Minibinder design against a response regulatory domain-containing protein from Pseudomonadota

Target sequence: MSSLKAELSFNFANASVVMIDASPIFIEVLTGILSGCGFRKMFRCMDLRAGTDIVKTHSVDLVFLDPYCFGDSAYNFVSWMRTERRGQNSAAPVIILTAYTYVRLITAARQCGADYVVAKPFSTQGLLERILYVAESEGRRGELIAPPEVVSSTGSGVEMF

Starting binder: EEEISLKKLGGDEIKSFYLSKQKDSDRYNLKIVYVDGGTLHVDNLSEEEKEELVEAFEEALSQ

A model of the two together, with the target as the first chain:
Amino acid sequence: MSSLKAELSFNFANASVVMIDASPIFIEVLTGILSGCGFRKMFRCMDLRAGTDIVKTHSVDLVFLDPYCFGDSAYNFVSWMRTERRGQNSAAPVIILTAYTYVRLITAARQCGADYVVAKPFSTQGLLERILYVAESEGRRGELIAPPEVVSSTGSGVEMF
Amino acid sequence: EEEISLKKLGGDEIKSFYLSKQKDSDRYNLKIVYVDGGTLHVDNLSEEEKEELVEAFEEALSQ
Repeated sequence: MSSLKAELSFNFANASVVMIDASPIFIEVLTGILSGCGFRKMFRCMDLRAGTDIVKTHSVDLVFLDPYCFGDSAYNFVSWMRTERRGQNSAAPVIILTAYTYVRLITAARQCGADYVVAKPFSTQGLLERILYVAESEGRRGELIAPPEVVSSTGSGVEMF
Repeated sequence: EEEISLKKLGGDEIKSFYLSKQKDSDRYNLKIVYVDGGTLHVDNLSEEEKEELVEAFEEALSQ
């Protein structure tokens, strides 16, 4: 992680990421990028059913989804996730990854409740910058990734009121 | 490949958009602000994608 801006240190090791993409080659590329960022819990899904099964059975902190091979079913998956009453994942950030960004995709992404769109091909640095923005924004909502290196007290944990 | 009119969808929901060019790149980032206060961030657009989207949004907003 030494090659990127390290002004803020985020610890992604406990964050769970779901990758949904029909391309095994792209999943391998994305896995490498995320591993380099410090993610350790990655679910590599080559279809929406696999992604659905993970979301039903695990807590998920971040979703990457390329809708290309799934048509409108991809957007229905996101809508379902947003409304899943018994799941803990309804607010998980969703990043749409797309090889071509057109008006219909933008409309569908907004309507289904996706949070971000990133056009392919993207640089490692560009994707990392988006991930850091997401982590910072979700920190204000409280839950994606906590800052790991706290320079608060001397470490003894003394509390005075 | 049916053309979906951005004016109908975008113009009815979009309040504004903001475009920025990535440093040392021919790529663009777009932030869309909707009437209900929601946002969508669209990163790493090519020149062609940026031109198409901006033209559509400007047309929709000029209604």

All structures and outcomes here come from computational prediction, and none has been confirmed by experiment.

Step 1. With aspartate 24 to tyrosine, valine 42 to isoleucine and glutamate 49 to glutamine in place, predicted binding is about the same as for the starting binder, which remains the working design. Position 24 has no stable target contact either way, and Ile42 keeps valine's partners. In the binder's helix, Glu49 lies against the target's Tyr100 and Thr101 and hydrogen bonds to the Thr101 backbone, whereas Gln49 makes only a hydrogen bond to Thr101.

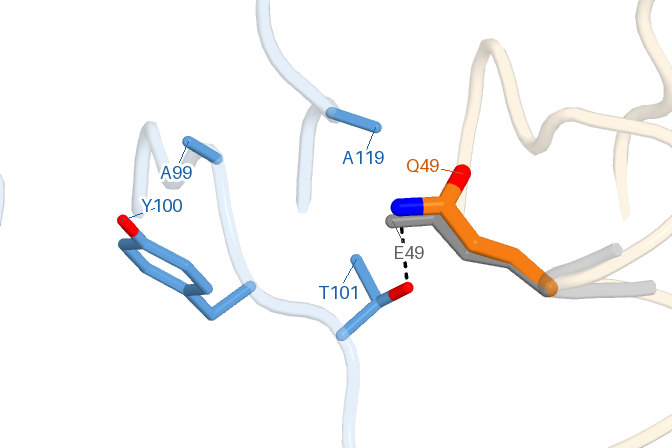
Glutamate 49 to glutamine near Tyr100 and Thr101, with the old side chain gray, the new one orange and target residues blue. Here and below, any dashes link polar atoms that lie close in one sampled model; the description keeps to bonds found in a majority of the models.

Step 2. Assessed alone, valine 42 to isoleucine is predicted to perform like the working design and is not kept. Position 42 lies in the binder's fourth strand, which pairs with a target strand. Either branched hydrophobic side chain rests on the target's Ile106 and Val117. The extra carbon brings no new partner, while the binder's Leu40 and Asn44 lose some packing.

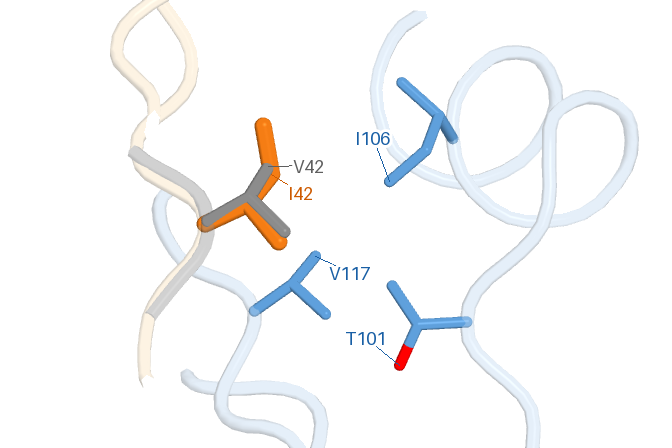
Valine 42 to isoleucine beside the target's Ile106 and Val117.

Step 3. The glutamate 49 to methionine variant's predicted engagement with the target remains steady, and the edit is set aside. Methionine gives up glutamate's hydrogen bond and packing, and leans on the target's Tyr102 instead. Neither that bond nor the negative charge seems essential.

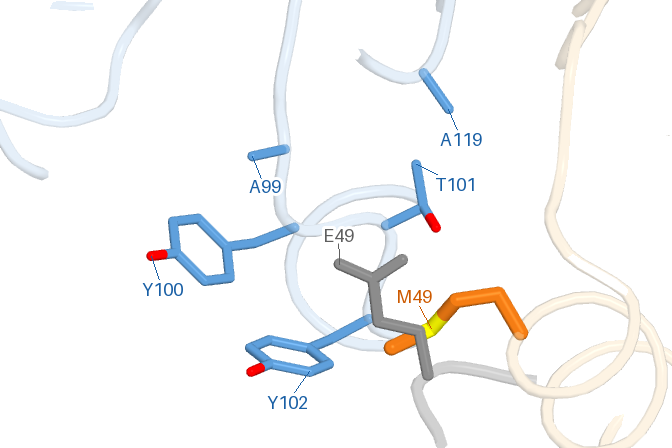
Glutamate 49 to methionine by the target's Tyr100, Thr101 and Tyr102.

Step 4. With isoleucine 32 to methionine, aspartate 36 to glutamine, asparagine 44 to valine and glutamate 49 to methionine, predicted binding is far weaker, and the variant is dropped. No reliable pose emerges. Glutamine cannot replace Asp36's salt bridge to the target's Arg110, and valine's side chain cannot reproduce Asn44's hydrogen bonds to the target backbone at Ala119 and Pro121. Met49 is tolerated alone, so suspicion falls on the other edits without singling one out.

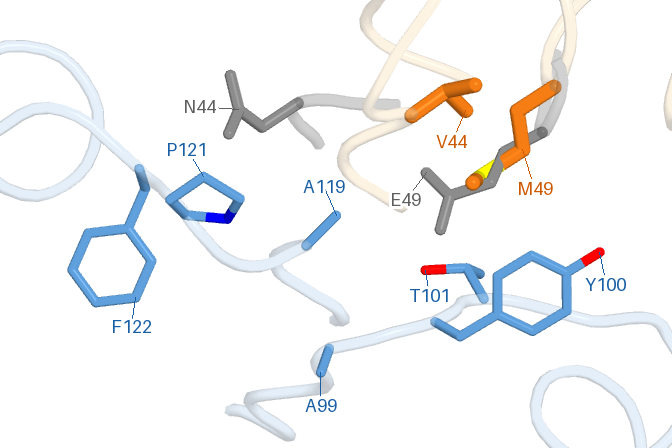
Glutamate 49 to methionine and asparagine 44 to valine, laid onto the earlier pose near the target's Thr101, Ala119 and Pro121.

Step 5. Given arginine 27 to lysine, tyrosine 34 to leucine, leucine 40 to lysine and alanine 56 to histidine, the binder is predicted to underperform the working design badly. It cannot be placed with confidence and is discarded. In the working design, Tyr34 rests on the target's Arg110, and Leu40 nestles against its Ile106 and Asp115 through Val117. Losing the ring or putting a charge in that partly hydrophobic site could hurt, though the edits are not separated.

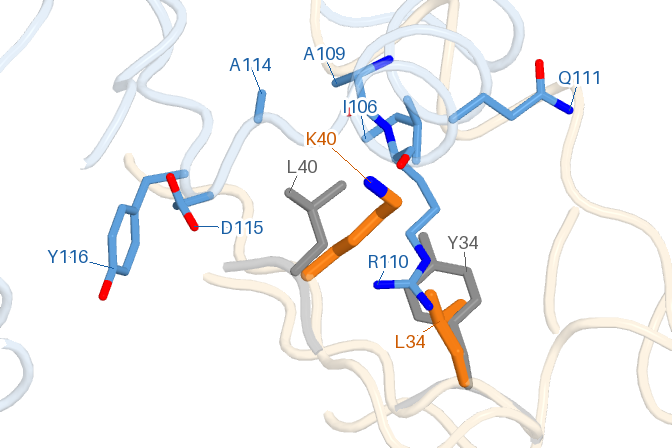
Leucine 40 to lysine and tyrosine 34 to leucine, laid onto the earlier pose near the target's Ile106, Arg110 and Tyr116.

Step 6. For histidine 41 to glutamine, aspartate 43 to glutamine, leucine 45 to glutamine and glutamate 49 to tyrosine, predicted engagement fades, and the working design stands. Backbone pairing with the target's Val117 and Ala119 survives, but position 43 loses its salt bridge to the target's Arg130. Gln41 hydrogen bonds to the target's Tyr133 but lacks histidine's packing there and on Arg130, and Gln45 only grazes Thr101. Tyr49's added contact with the target's Tyr102 apparently does not compensate.

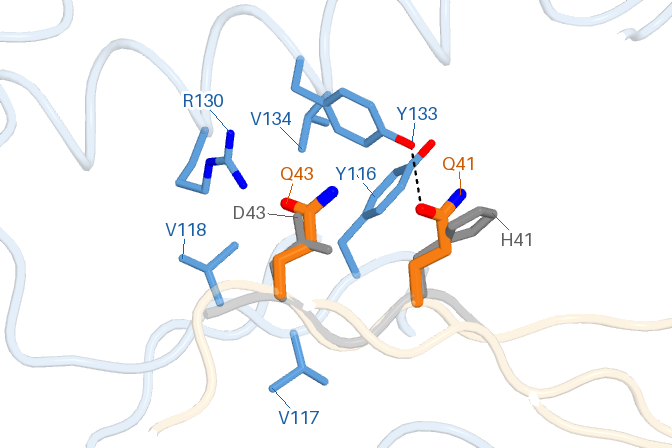
Histidine 41 and aspartate 43, each to glutamine, with the old binder laid onto the new pose by the target's Val117, Arg130 and Tyr133.

Step 7. With glycine 38 to lysine in place, predicted binding is stronger, and this becomes the working design. Both residues, in the binder's fourth strand, only brush the target's Arg110, so contacts do not explain the gain. Replacing a flexible glycine might steady the strand.

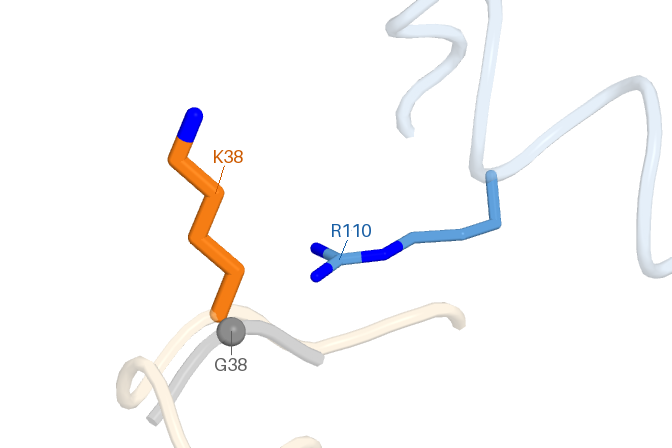
Glycine 38 to lysine near the target's Arg110.

Step 8. Carrying glycine 10 to tyrosine, arginine 27 to methionine, tyrosine 34 to arginine and glutamate 49 to tyrosine, the binder is predicted to fall far below the working design. It has no dependable pose and is dropped. The backbone of loop residue Gly10 hydrogen bonds to the target's Gln111, an arrangement a large side chain might disturb. Arg34 could also repel the target's Arg110, but the cause stays unresolved.

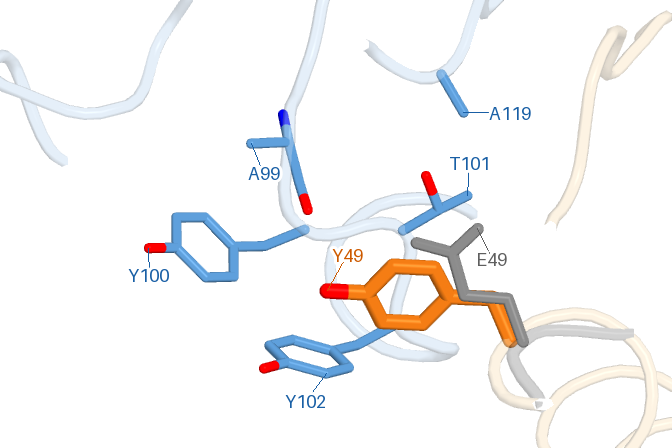
Glutamate 49 to tyrosine, laid onto the earlier pose near the target's Tyr100, Thr101 and Tyr102.

Step 9. The aspartate 12 to serine variant's modelled engagement holds steady, and it is not adopted. This loop position loses its packing and salt bridge with the target's Arg110. That bridge seems dispensable, perhaps because the binder's Asp36 also pairs with the arginine.

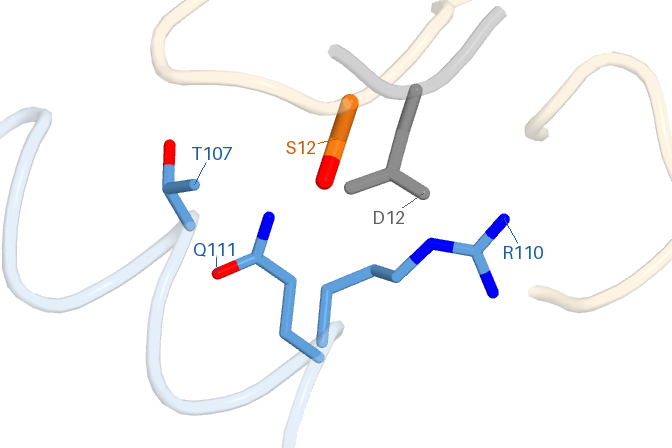
Aspartate 12 to serine near the target's Thr107, Arg110 and Gln111.

Step 10. With aspartate 36 to glutamate, aspartate 43 to threonine and leucine 45 to glutamine, predicted binding is weaker, so none is kept. Glu36 retains its charge but hardly reaches the target's Arg110, which the binder's like-charged Lys38 now approaches. Thr43 preserves strand pairing but cannot form a salt bridge with the target's Arg130. These losses plausibly outweigh new hydrogen bonds from Thr43 and Gln45 to the target's Val117 and Thr101.

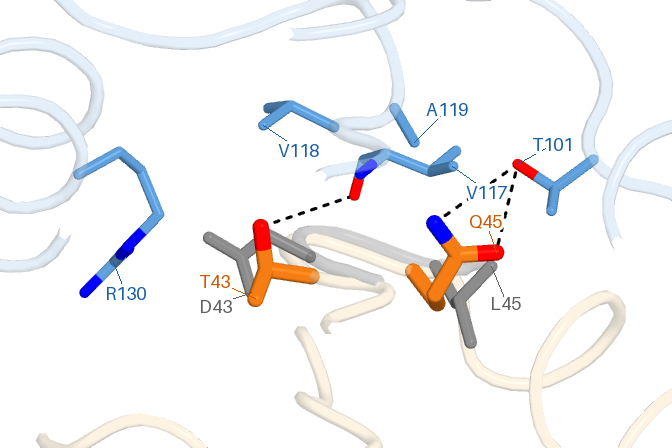
Aspartate 43 to threonine and leucine 45 to glutamine by the target's Thr101, Val117 and Arg130.

Step 11. With isoleucine 4 to tyrosine, valine 42 to isoleucine and glutamate 49 to arginine, the binder is predicted to outperform the working design and replaces it. Tyr4 makes no lasting target contact, and Ile42 keeps valine's partners. Arg49 lies against the target's Tyr102, whereas Glu49 by now only skims that loop. The binder's Asp12 also gains a hydrogen bond to the target's Gln111. Ile42 alone is neutral in step 2, but the gain cannot be assigned to one edit.

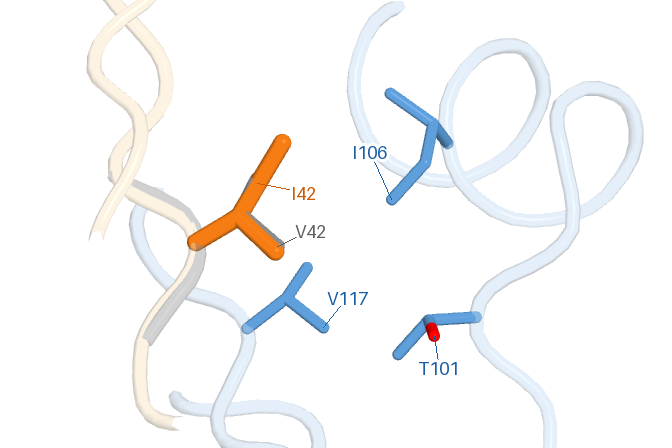
Valine 42 to isoleucine among the target's Thr101, Ile106 and Val117.

Step 12. For aspartate 36 to glutamate, isoleucine 42 to methionine and aspartate 43 to tyrosine, predicted engagement fades sharply, and the variant is discarded. Here Glu36 keeps the salt bridge to the target's Arg110, and Met42 adds contact with its Thr101. Tyr43, however, meets the target's Arg130 without pairing charges, and the binder's Leu40 and His41 lose packing on Tyr116 and Arg130. Bulkier side chains may unsettle this strand.

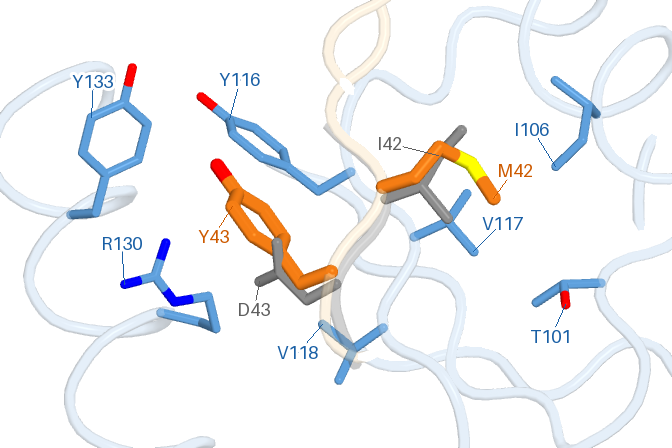
Aspartate 43 to tyrosine and isoleucine 42 to methionine by the target's Ile106, Val117 and Arg130.

Step 13. With lysine 38 to glutamate in place, predicted binding is about the same, and lysine stays. Neither residue does more than graze the target's Arg110. Since reversing the charge matters so little, the gain in step 7 probably comes from replacing glycine rather than from adding positive charge.

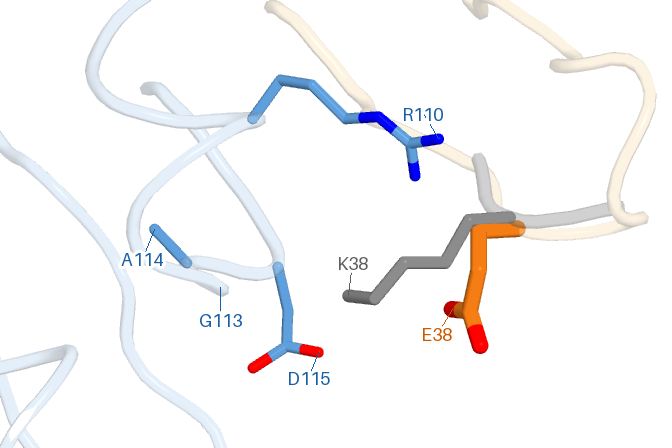
Lysine 38 to glutamate near the target's Arg110, Gly113 and Ala114.

Step 14. Given leucine 9 to glutamate, aspartate 12 to serine, glutamate 13 to aspartate and serine 62 to alanine, the binder is predicted to surpass the working design, and all are carried forward. Position 9 leaves the target's Val103, position 12 lets go of its Arg110 and Gln111, and position 62 stays clear. Asp13 takes over the salt bridge to Arg110, which Glu13 does not make. It may present the charge better, though it is never tested alone.

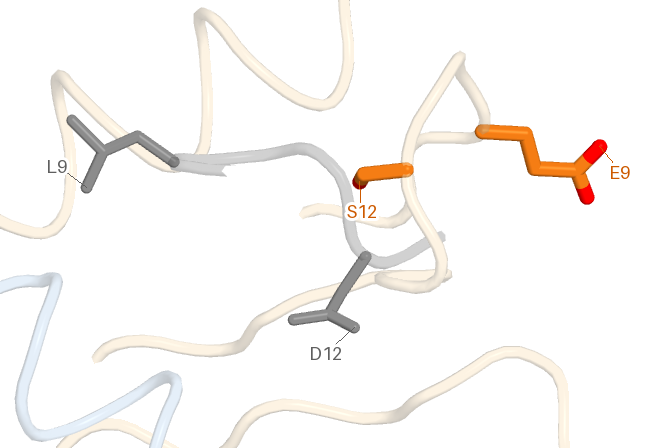
Aspartate 12 to serine and leucine 9 to glutamate, with the old binder laid onto the new pose and no target residue close enough to draw.

Step 15. For aspartate 36 to asparagine, aspartate 43 to glutamate and leucine 53 to phenylalanine, modelled engagement drops steeply, and the edits are rejected. Neutral Asn36 loses the target's Arg110, while Glu43 keeps the bridge to its Arg130. Phe53 spreads beyond leucine's site on the target's Val103 and Ile106 to Thr101 and Tyr102, and the binder shifts position. The lost charge and the larger ring are both plausible causes.

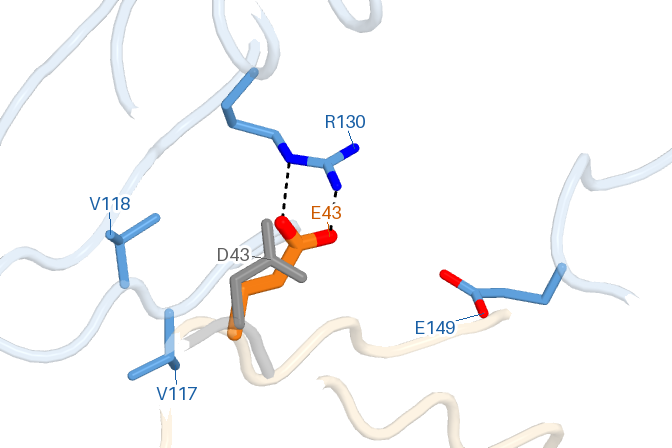
Aspartate 43 to glutamate, with the old binder laid onto the new pose by the target's Val118 and Arg130.

Step 16. With arginine 49 to phenylalanine in place, predicted binding is far weaker, so arginine stays. Arg49 now touches the target's Thr101 and Tyr102 only lightly, whereas the ring presses on both and on Val103. The pose moves, and the binder's Asn44 and Leu45 lose their packing on the target's Phe122 and Thr101. A rigid ring seems to gain local contact at the expense of the wider fit, consistent with the poor showing of both Tyr49 variants.

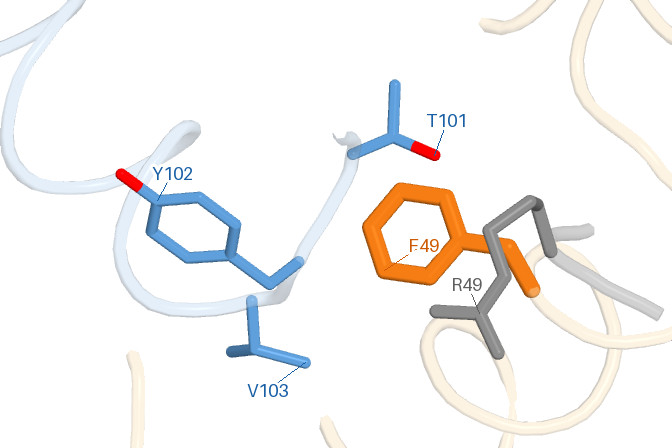
Arginine 49 to phenylalanine against the target's Thr101, Tyr102 and Val103.

The best design combines the edits of steps 7, 11 and 14. It is predicted to bind far better than the start, with a confidently modelled interface.

Final binder: EEEYSLKKEGGSDIKSFYLSKQKDSDRYNLKIVYVDGKTLHIDNLSEERKEELVEAFEEALAQ

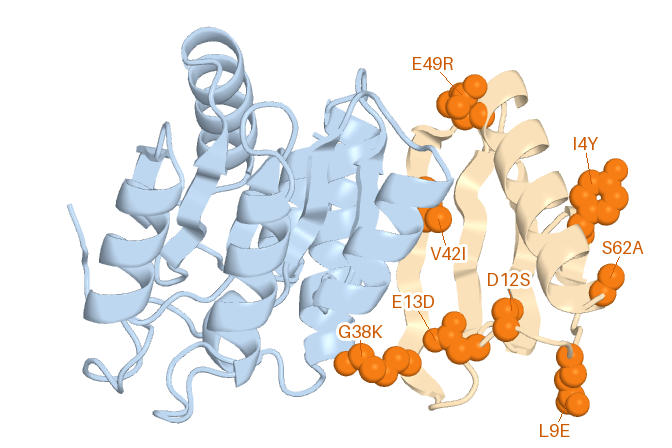
The final complex, with the target pale blue, the binder pale orange and side chains that differ from the start as orange spheres.

The predictions favor a binder strand paired with the target backbone at Asp115, Val117 and Ala119. Along it, the binder's Leu40 and His41 cover the target's Tyr116, valine or isoleucine at 42 meets Ile106 and Val117, Asp43 pairs with Arg130, and Asn44 hydrogen bonds to the backbone at Ala119 and Pro121. Binder leucines at 45 and 53 cover the target's Thr101, Val103 and Ile106. The target's Arg110 is met by the binder's Asp13, Asp36 and Tyr34.

The predictions also favor lysine or glutamate over glycine at binder position 38, and a flexible side chain at 49, where phenylalanine is the clearest thing to avoid. Every variant replacing Tyr34, Asp36, Asp43 or Leu45 fares worse, even when charge is conserved, though always alongside other edits. Keeping those residues looks safer than adding bulk for extra contact.